The target is the plasmid stabilization protein ParE, from Hyphomicrobiales.

Its sequence: MTPRLTREAVADLSRLYIDGFETFGSRQADRYAEGLEATLGRIAAYPRMACERPEFDPPLRLHPYGSHLIVYLISEDEDVLVIRILNARQDWQAALS

The starting nanobody: QVQLVESGGGLVQAGGSLRLSCAASGITSSIDLMGWYRQAPGKERELVAGIVLRRGTAYYADSVKGRFTISRDNAKNTVYLQMNSLKPEDTAVYYCAARKVYFLAVIYWGQGTQVTVSS

Predicted structure:
Amino acid sequence: MTPRLTREAVADLSRLYIDGFETFGSRQADRYAEGLEATLGRIAAYPRMACERPEFDPPLRLHPYGSHLIVYLISEDEDVLVIRILNARQDWQAALS
Amino acid sequence: QVQLVESGGGLVQAGGSLRLSCAASGITSSIDLMGWYRQAPGKERELVAGIVLRRGTAYYADSVKGRFTISRDNAKNTVYLQMNSLKPEDTAVYYCAARKVYFLAVIYWGQGTQVTVSS
Repeated sequence: MTPRLTREAVADLSRLYIDGFETFGSRQADRYAEGLEATLGRIAAYPRMACERPEFDPPLRLHPYGSHLIVYLISEDEDVLVIRILNARQDWQAALS
Repeated sequence: QVQLVESGGGLVQAGGSLRLSCAASGITSSIDLMGWYRQAPGKERELVAGIVLRRGTAYYADSVKGRFTISRDNAKNTVYLQMNSLKPEDTAVYYCAARKVYFLAVIYWGQGTQVTVSS
């Protein structure tokens, strides 16, 4: 059970894996990716666990994981769409503007 | 279902070269990361080199930078690992690995190919 991801979110996943590998090695990067995917599964199962942020149009939900923010919305069909997976300490506000 | 078939392993003298190939078949449309791990006796399996298939971005373990080069042929769903300046420490079973971008925790593995570097 996994949510849908935009093309940008797919690229974000690859980038975060490579960055994690280059900083911490493959064991840490693999473990981080496993936890991230488990978190995506939990969001798909319980999509309203993060509050809506109405300052965005459309309103978005932000769920933290590690050093990243999972940015998603719930479609009219009750499906989760992950928009971005952004570094929490870098430019995420600009990326969502 | 993804199947990975490695080839190109063998015995080589220190300072020599080998080229590994890994062809992916089956349901490959969402594979985005491919690469090689290696496992020496008594050690944990470690990532040696990887490549983002869609973009061609390569990444390497520090121990092989400058000696190994990973490349891709997307038309054949194949990646290659050119291993130059081989050392006895490179002796290991080399496993091809593939990850789907939506399921990074799920890794498809090849059967492995032995690389032995004699001094």

Every structure here is generated by a model, and every effect on binding is predicted from those structures rather than measured.

We begin with p.Arg55Ile + p.Ala105Tyr. The binder's Arg55, in CDR2, sits near a like charge, target Arg15. Its Ala105, in CDR3, rests against target Glu34 and Glu37, with a backbone hydrogen bond to the latter. The calculation disfavors this variant. It yields no reliable bound structure, so we cannot tell which swap is responsible. The starting design remains the template, our best design so far.

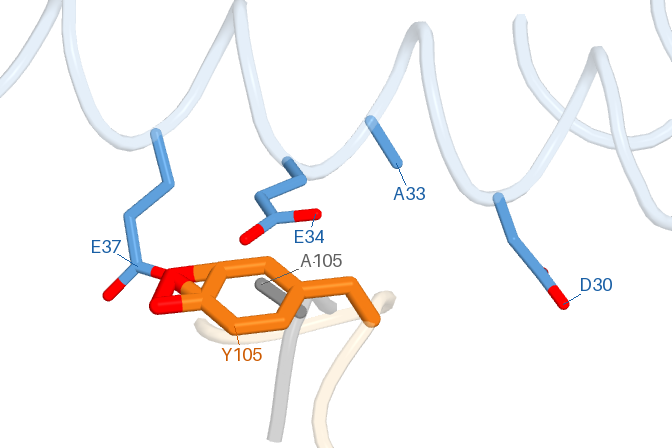
The swap p.Ala105Tyr beside target Asp30, Ala33, Glu34 and Glu37, with the old side chain gray, the new one orange and target residues blue. The close-ups each come from a single predicted structure, whose polar contacts are dashed; the discussion ignores those that don't recur across predictions.

Now take p.Arg54Lys + p.Arg99Tyr. Arg54 in CDR2 only grazes target Val10, while Arg99 in CDR3 lies against target Tyr17, hydrogen-bonds to it and forms a salt bridge with target Asp30. This variant is predicted to bind far more weakly. Its placement is uncertain, but lysine keeps a positive charge and tyrosine does not, making the salt bridge our first suspect.

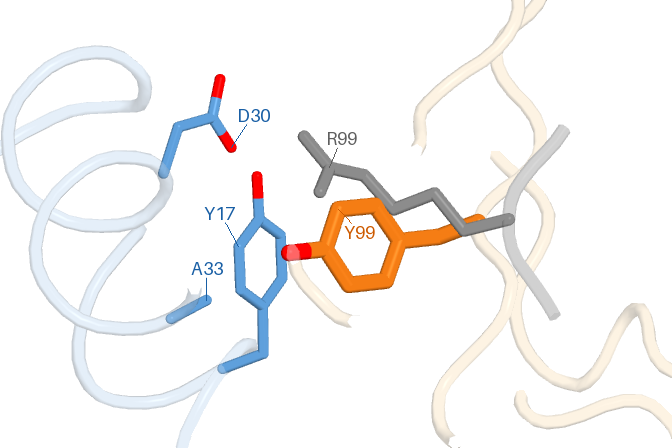
The swap p.Arg99Tyr near target Tyr17, Asp30 and Ala33.

What about p.Arg55Leu alone, removing the charge near target Arg15? By the model, it is less likely to bind. There are no dependable contacts to inspect, but perhaps a greasy side chain here costs more than relieving the repulsion gains.

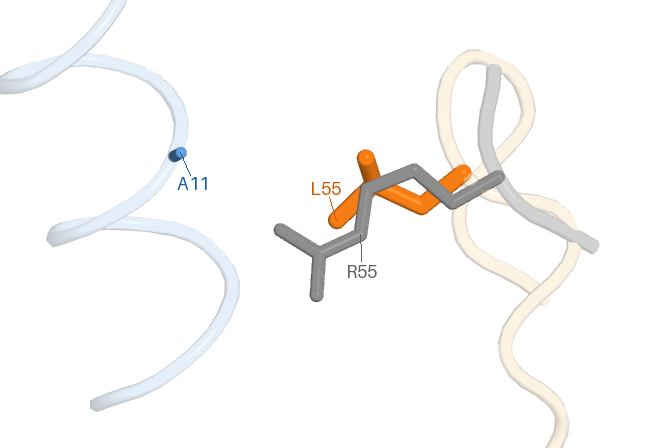
The swap p.Arg55Leu near target Ala11.

In p.Arg99Thr + p.Tyr102Phe, we replace the salt-bridging arginine and take the hydroxyl off CDR3's Tyr102, which touches target Leu5 and Val10. The prediction is weaker binding, with no settled arrangement. Threonine is short and neutral, so it probably cannot do arginine's job, though either swap could contribute.

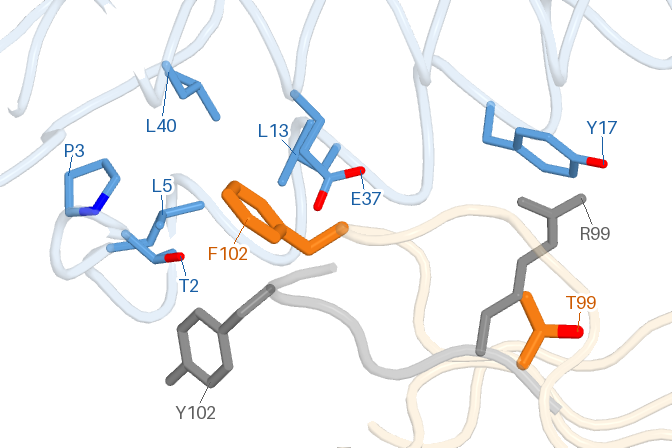
The swaps p.Arg99Thr + p.Tyr102Phe among target residues including Leu5, Leu13 and Tyr17.

Next, p.Tyr102Ile puts a branched aliphatic residue where that ring meets target Leu5 and Val10. Predicted binding is about the same. Isoleucine touches target Thr2 and Leu5, while binder Leu104 loses its backbone hydrogen bond to target Glu37. This largely nonpolar patch apparently does not require a ring. We keep the template.

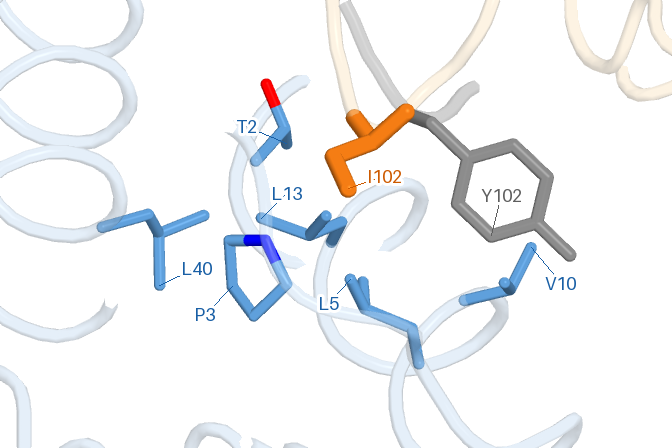
The swap p.Tyr102Ile with target residues including Thr2, Leu5 and Val10.

Consider p.Arg99Tyr + p.Val101Phe, which replaces the partner of target Tyr17 and Asp30 and enlarges a CDR3 valine resting on target Val10. The pair is disfavored by the calculation. No trustworthy complex emerges, although the missing charge is again a plausible cause.

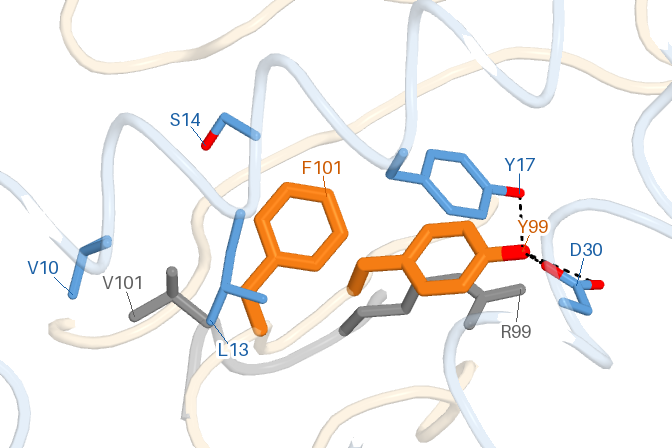
The swaps p.Arg99Tyr + p.Val101Phe with target Val10, Leu13, Ser14, Tyr17 and Asp30.

With p.Arg99Tyr + p.Ala105Tyr, rings replace the arginine at target Asp30 and the alanine at target Glu34 and Glu37. This variant is much less likely to bind, by the model, and cannot be placed with confidence. It may combine a lost salt bridge with crowding against the helix.

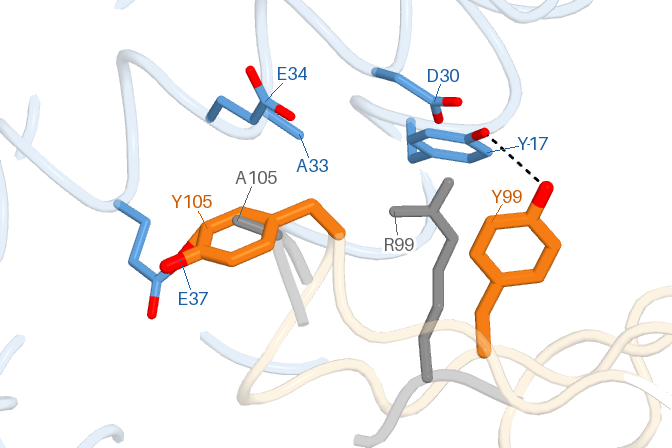
The swaps p.Arg99Tyr + p.Ala105Tyr with target Tyr17, Asp30, Ala33, Glu34 and Glu37.

Then p.Arg99Met changes only the residue that engages target Tyr17 and Asp30. It is predicted to bind more weakly. We get no clear structure, but this time the effect is isolated. Methionine is also long and flexible, so arginine's charged, hydrogen-bonding tip is probably what matters.

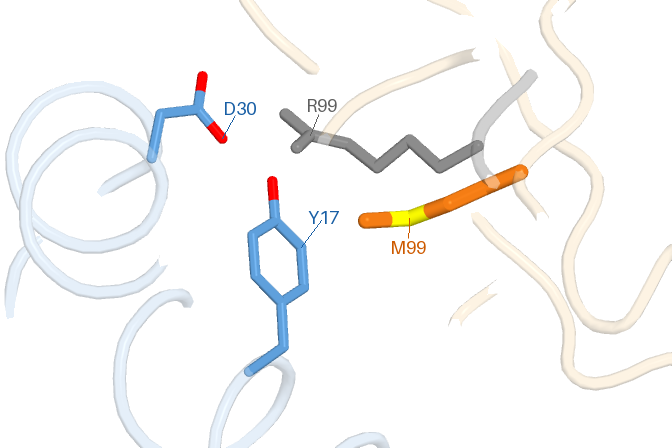
The swap p.Arg99Met beside target Tyr17 and Asp30.

In p.Val101Leu, the side chain on target Val10 grows by one carbon. The calculation sees little difference, and the template stays. Leucine meets target Leu13 and Ser14 instead, seemingly an even trade.

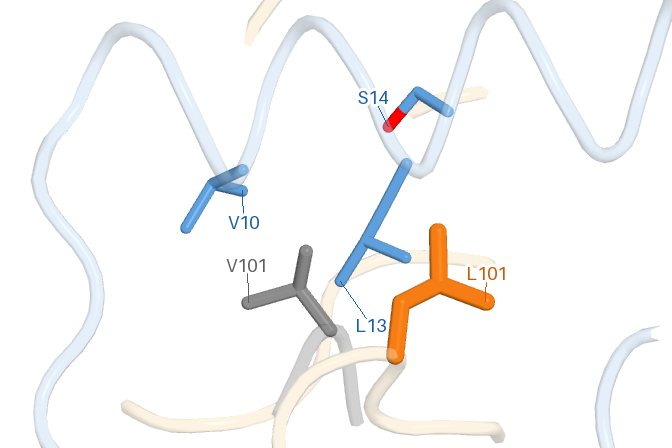
The swap p.Val101Leu beside target Val10, Leu13 and Ser14.

Now p.Arg99Glu + p.Ala105Lys reverses the charge facing target Asp30 and adds a positive one where alanine touches target Glu34 and Glu37. By the model, binding becomes less likely. The geometry is unresolved, but glutamate would be expected to repel target Asp30, and the lysine apparently does not compensate.

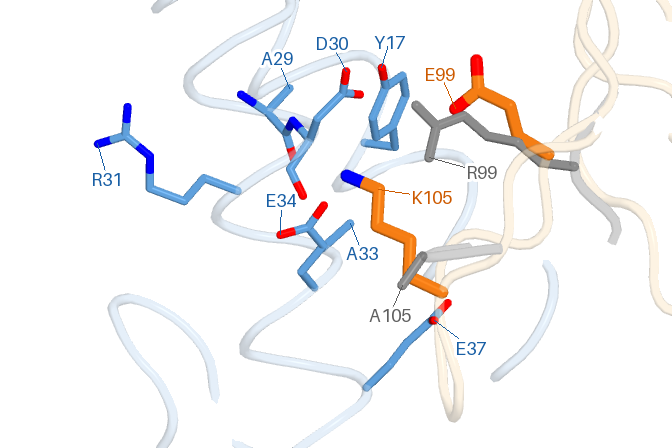
The swaps p.Arg99Glu + p.Ala105Lys laid onto the template's pose, near target residues including Asp30, Glu34 and Glu37.

The variant p.Leu33Arg + p.Phe103Asp puts charges in place of CDR1's Leu33, on target Tyr17, and CDR3's Phe103, on target Thr2. The calculation disfavors it and offers no firm placement. Giving up nonpolar contact at either site could be the reason.

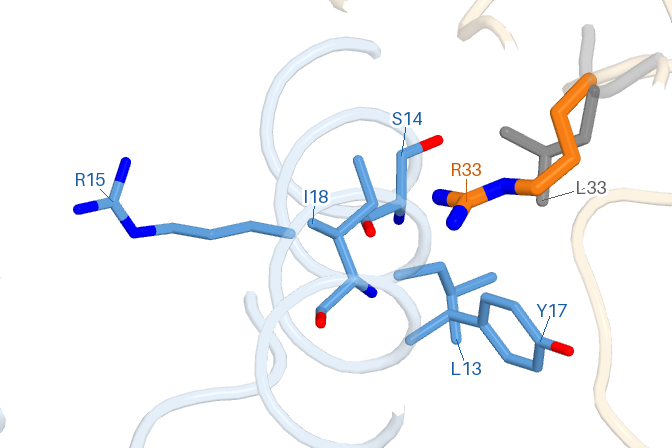
The swap p.Leu33Arg laid onto the template's pose, near target residues including Ser14, Tyr17 and Ile18.

In p.Thr57Ile + p.Val106Ala, both old residues are peripheral: Thr57 in CDR2 brushes target Ile18, and Val106 in CDR3 brushes target Glu37. Predicted binding is essentially unchanged, so neither swap is kept. Binder Phe103 picks up target Tyr17, but neither new residue holds a lasting contact, which may explain the indifference.

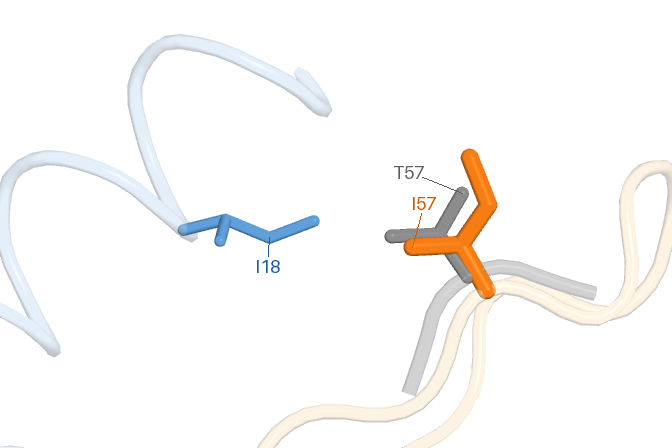
The swap p.Thr57Ile beside target Ile18.

Take p.Arg55Asp + p.Tyr102Leu, reversing the charge near target Arg15 and replacing the ring on target Leu5 and Val10. This variant is predicted to bind more tightly and becomes the template. Binder Leu102 meets target Leu13, while Asp55 has no consistent partner. Elsewhere, the binder loses Arg99's packing against target Tyr17, Leu104's backbone bond to target Glu37 and Ala105's contact with target Glu34. The contacts alone do not explain the gain. A more compatible charge may help, as may leucine's fit, but we cannot separate them.

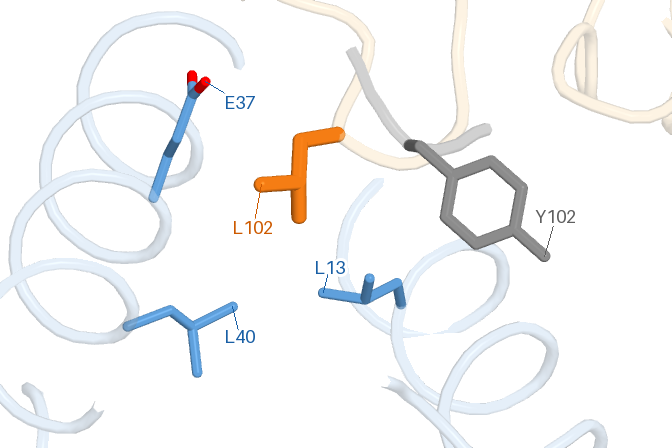
The swap p.Tyr102Leu with target Leu13, Glu37 and Leu40, the old binder laid onto the new pose.

On this template, p.Asp32Asn neutralizes a CDR1 residue that now only skims target Val10. The model finds it about equally likely to bind, and it is not carried forward. Asparagine hydrogen-bonds to target Ser14, perhaps merely replacing a bond to water.

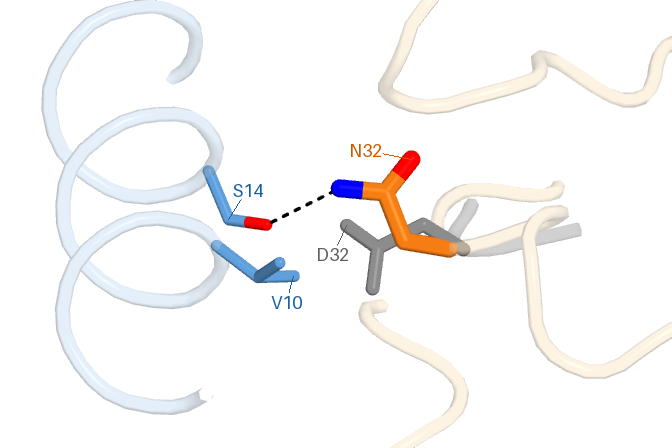
The swap p.Asp32Asn beside target Val10 and Ser14.

Back in CDR3, p.Leu104Phe + p.Ala105Pro changes a leucine lying on target Asp30 and Ala33 and an alanine now lacking a stable partner. The calculation calls it a draw, so the template stands. Binder Phe104 makes a backbone hydrogen bond to target Glu37, while Pro105 stays unengaged. Binder Val52, Val101 and Leu102 gain target Ile18, Tyr17 and Ala33, respectively. The interface seems rearranged without net benefit.

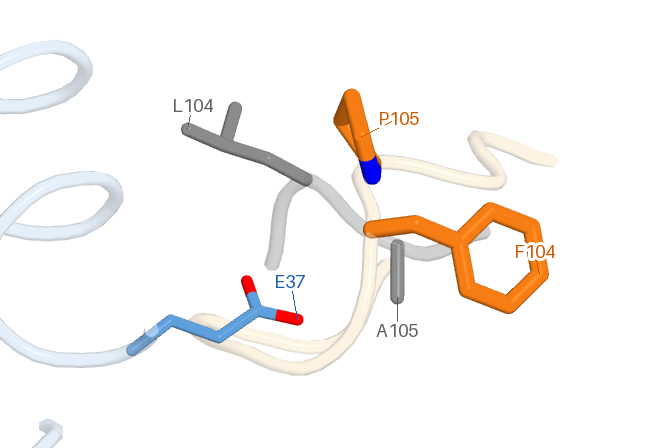
The swaps p.Leu104Phe + p.Ala105Pro near target Glu37, the old binder laid onto the new pose.

And p.Leu104Ile? It only moves the branch point of the side chain on target Asp30 and Ala33. The calculation favors it, and it becomes the template. Isoleucine lies against target Asp30 and Glu34. Binder Arg99 and Val101 gain packing with target Tyr17, and binder Leu102 reaches target Leu36. This swap earns the credit alone, possibly because branching nearer the backbone seats the whole loop better.

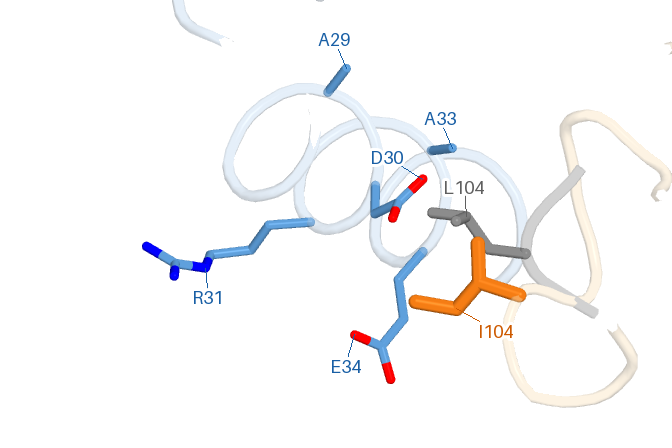
The swap p.Leu104Ile along target residues including Asp30, Ala33 and Glu34.

With p.Val101Trp + p.Phe103Arg, we change the valine now on target Leu13 and Tyr17, and the phenylalanine that touches target Glu37 and bonds to it through the backbone. The variant is more likely to bind, by the model, and both swaps enter the template. Tryptophan spans target Leu13, Ser14, Tyr17 and Ala33 and hydrogen-bonds to that serine, while arginine keeps the backbone bond. Binder Thr57 gains target Ile18, Tyr59 gains the packing with target Tyr17 that Arg99 loses, and Leu102 moves from target Leu13 and Leu36 to Leu5. The broad indole plausibly fills space between the helices, though added positive charge near the target's glutamates may also help.

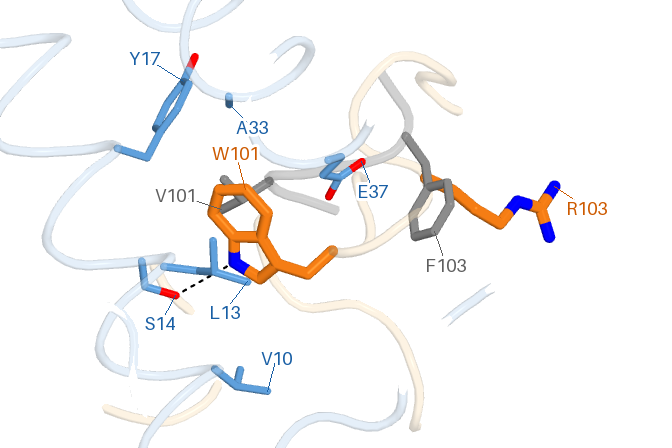
The swaps p.Val101Trp + p.Phe103Arg with target Val10, Leu13, Ser14, Tyr17, Ala33 and Glu37, the old binder laid onto the new pose.

In CDR2, p.Thr57Ile + p.Tyr59Pro replaces the threonine on target Ile18 and the tyrosine covering target Tyr17, Ile18 and Phe21. Predicted binding is far weaker. Both new residues touch target Ile18, and proline retains Phe21, but it misses target Tyr17, which also loses its hydrogen bond from binder Arg99. Since p.Thr57Ile is tolerated in an earlier pairing, proline is the likelier cause: it removes the aromatic ring and may distort the strand.

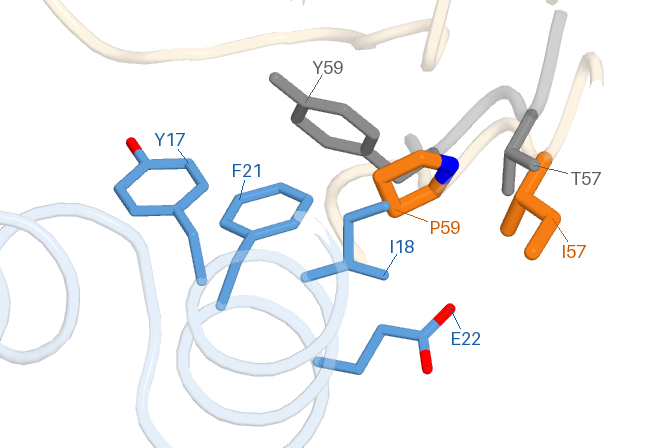
The swaps p.Thr57Ile + p.Tyr59Pro beside target Tyr17, Ile18, Phe21 and Glu22.

The best design is therefore p.Arg55Asp + p.Val101Trp + p.Tyr102Leu + p.Phe103Arg + p.Leu104Ile. The calculation strongly favors it over the start, and its interface is modelled with confidence.

Its sequence: QVQLVESGGGLVQAGGSLRLSCAASGITSSIDLMGWYRQAPGKERELVAGIVLRDGTAYYADSVKGRFTISRDNAKNTVYLQMNSLKPEDTAVYYCAARKWLRIAVIYWGQGTQVTVSS

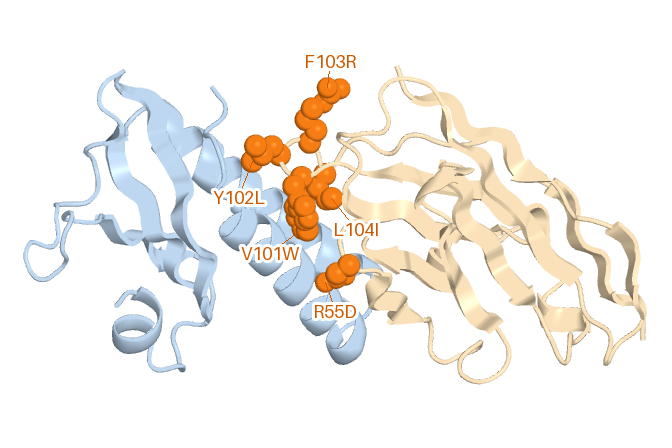
The final complex, with the target pale blue, the binder pale orange and side chains that differ from the start as orange spheres.

So what does ParE want from a binder? The predictions favor arginine at binder position 99, pairing with target Asp30 and hydrogen-bonding to Tyr17. Every variant replacing it is disfavored. They favor isoleucine at 104, which in the final complex lies along target Ala33, Glu34 and Glu37, with the backbone of binder residues 102 to 104 bonding to that last glutamate. From paired swaps only, they favor a broad tryptophan at 101 together with arginine at 103, and an aliphatic leucine at 102, near target Thr2 and Leu5, together with aspartate at 55.

Outside CDR3, the predictions favor keeping an aromatic Tyr59 over target Tyr17, Ile18 and Phe21, a hydrophobic patch that binder Leu47, Val52 and Thr57 also touch. They argue against a greasy residue at binder position 55 and, less certainly because those swaps never come alone, against proline at 59, tyrosine or lysine at 105, and arginine at 33 combined with aspartate at 103.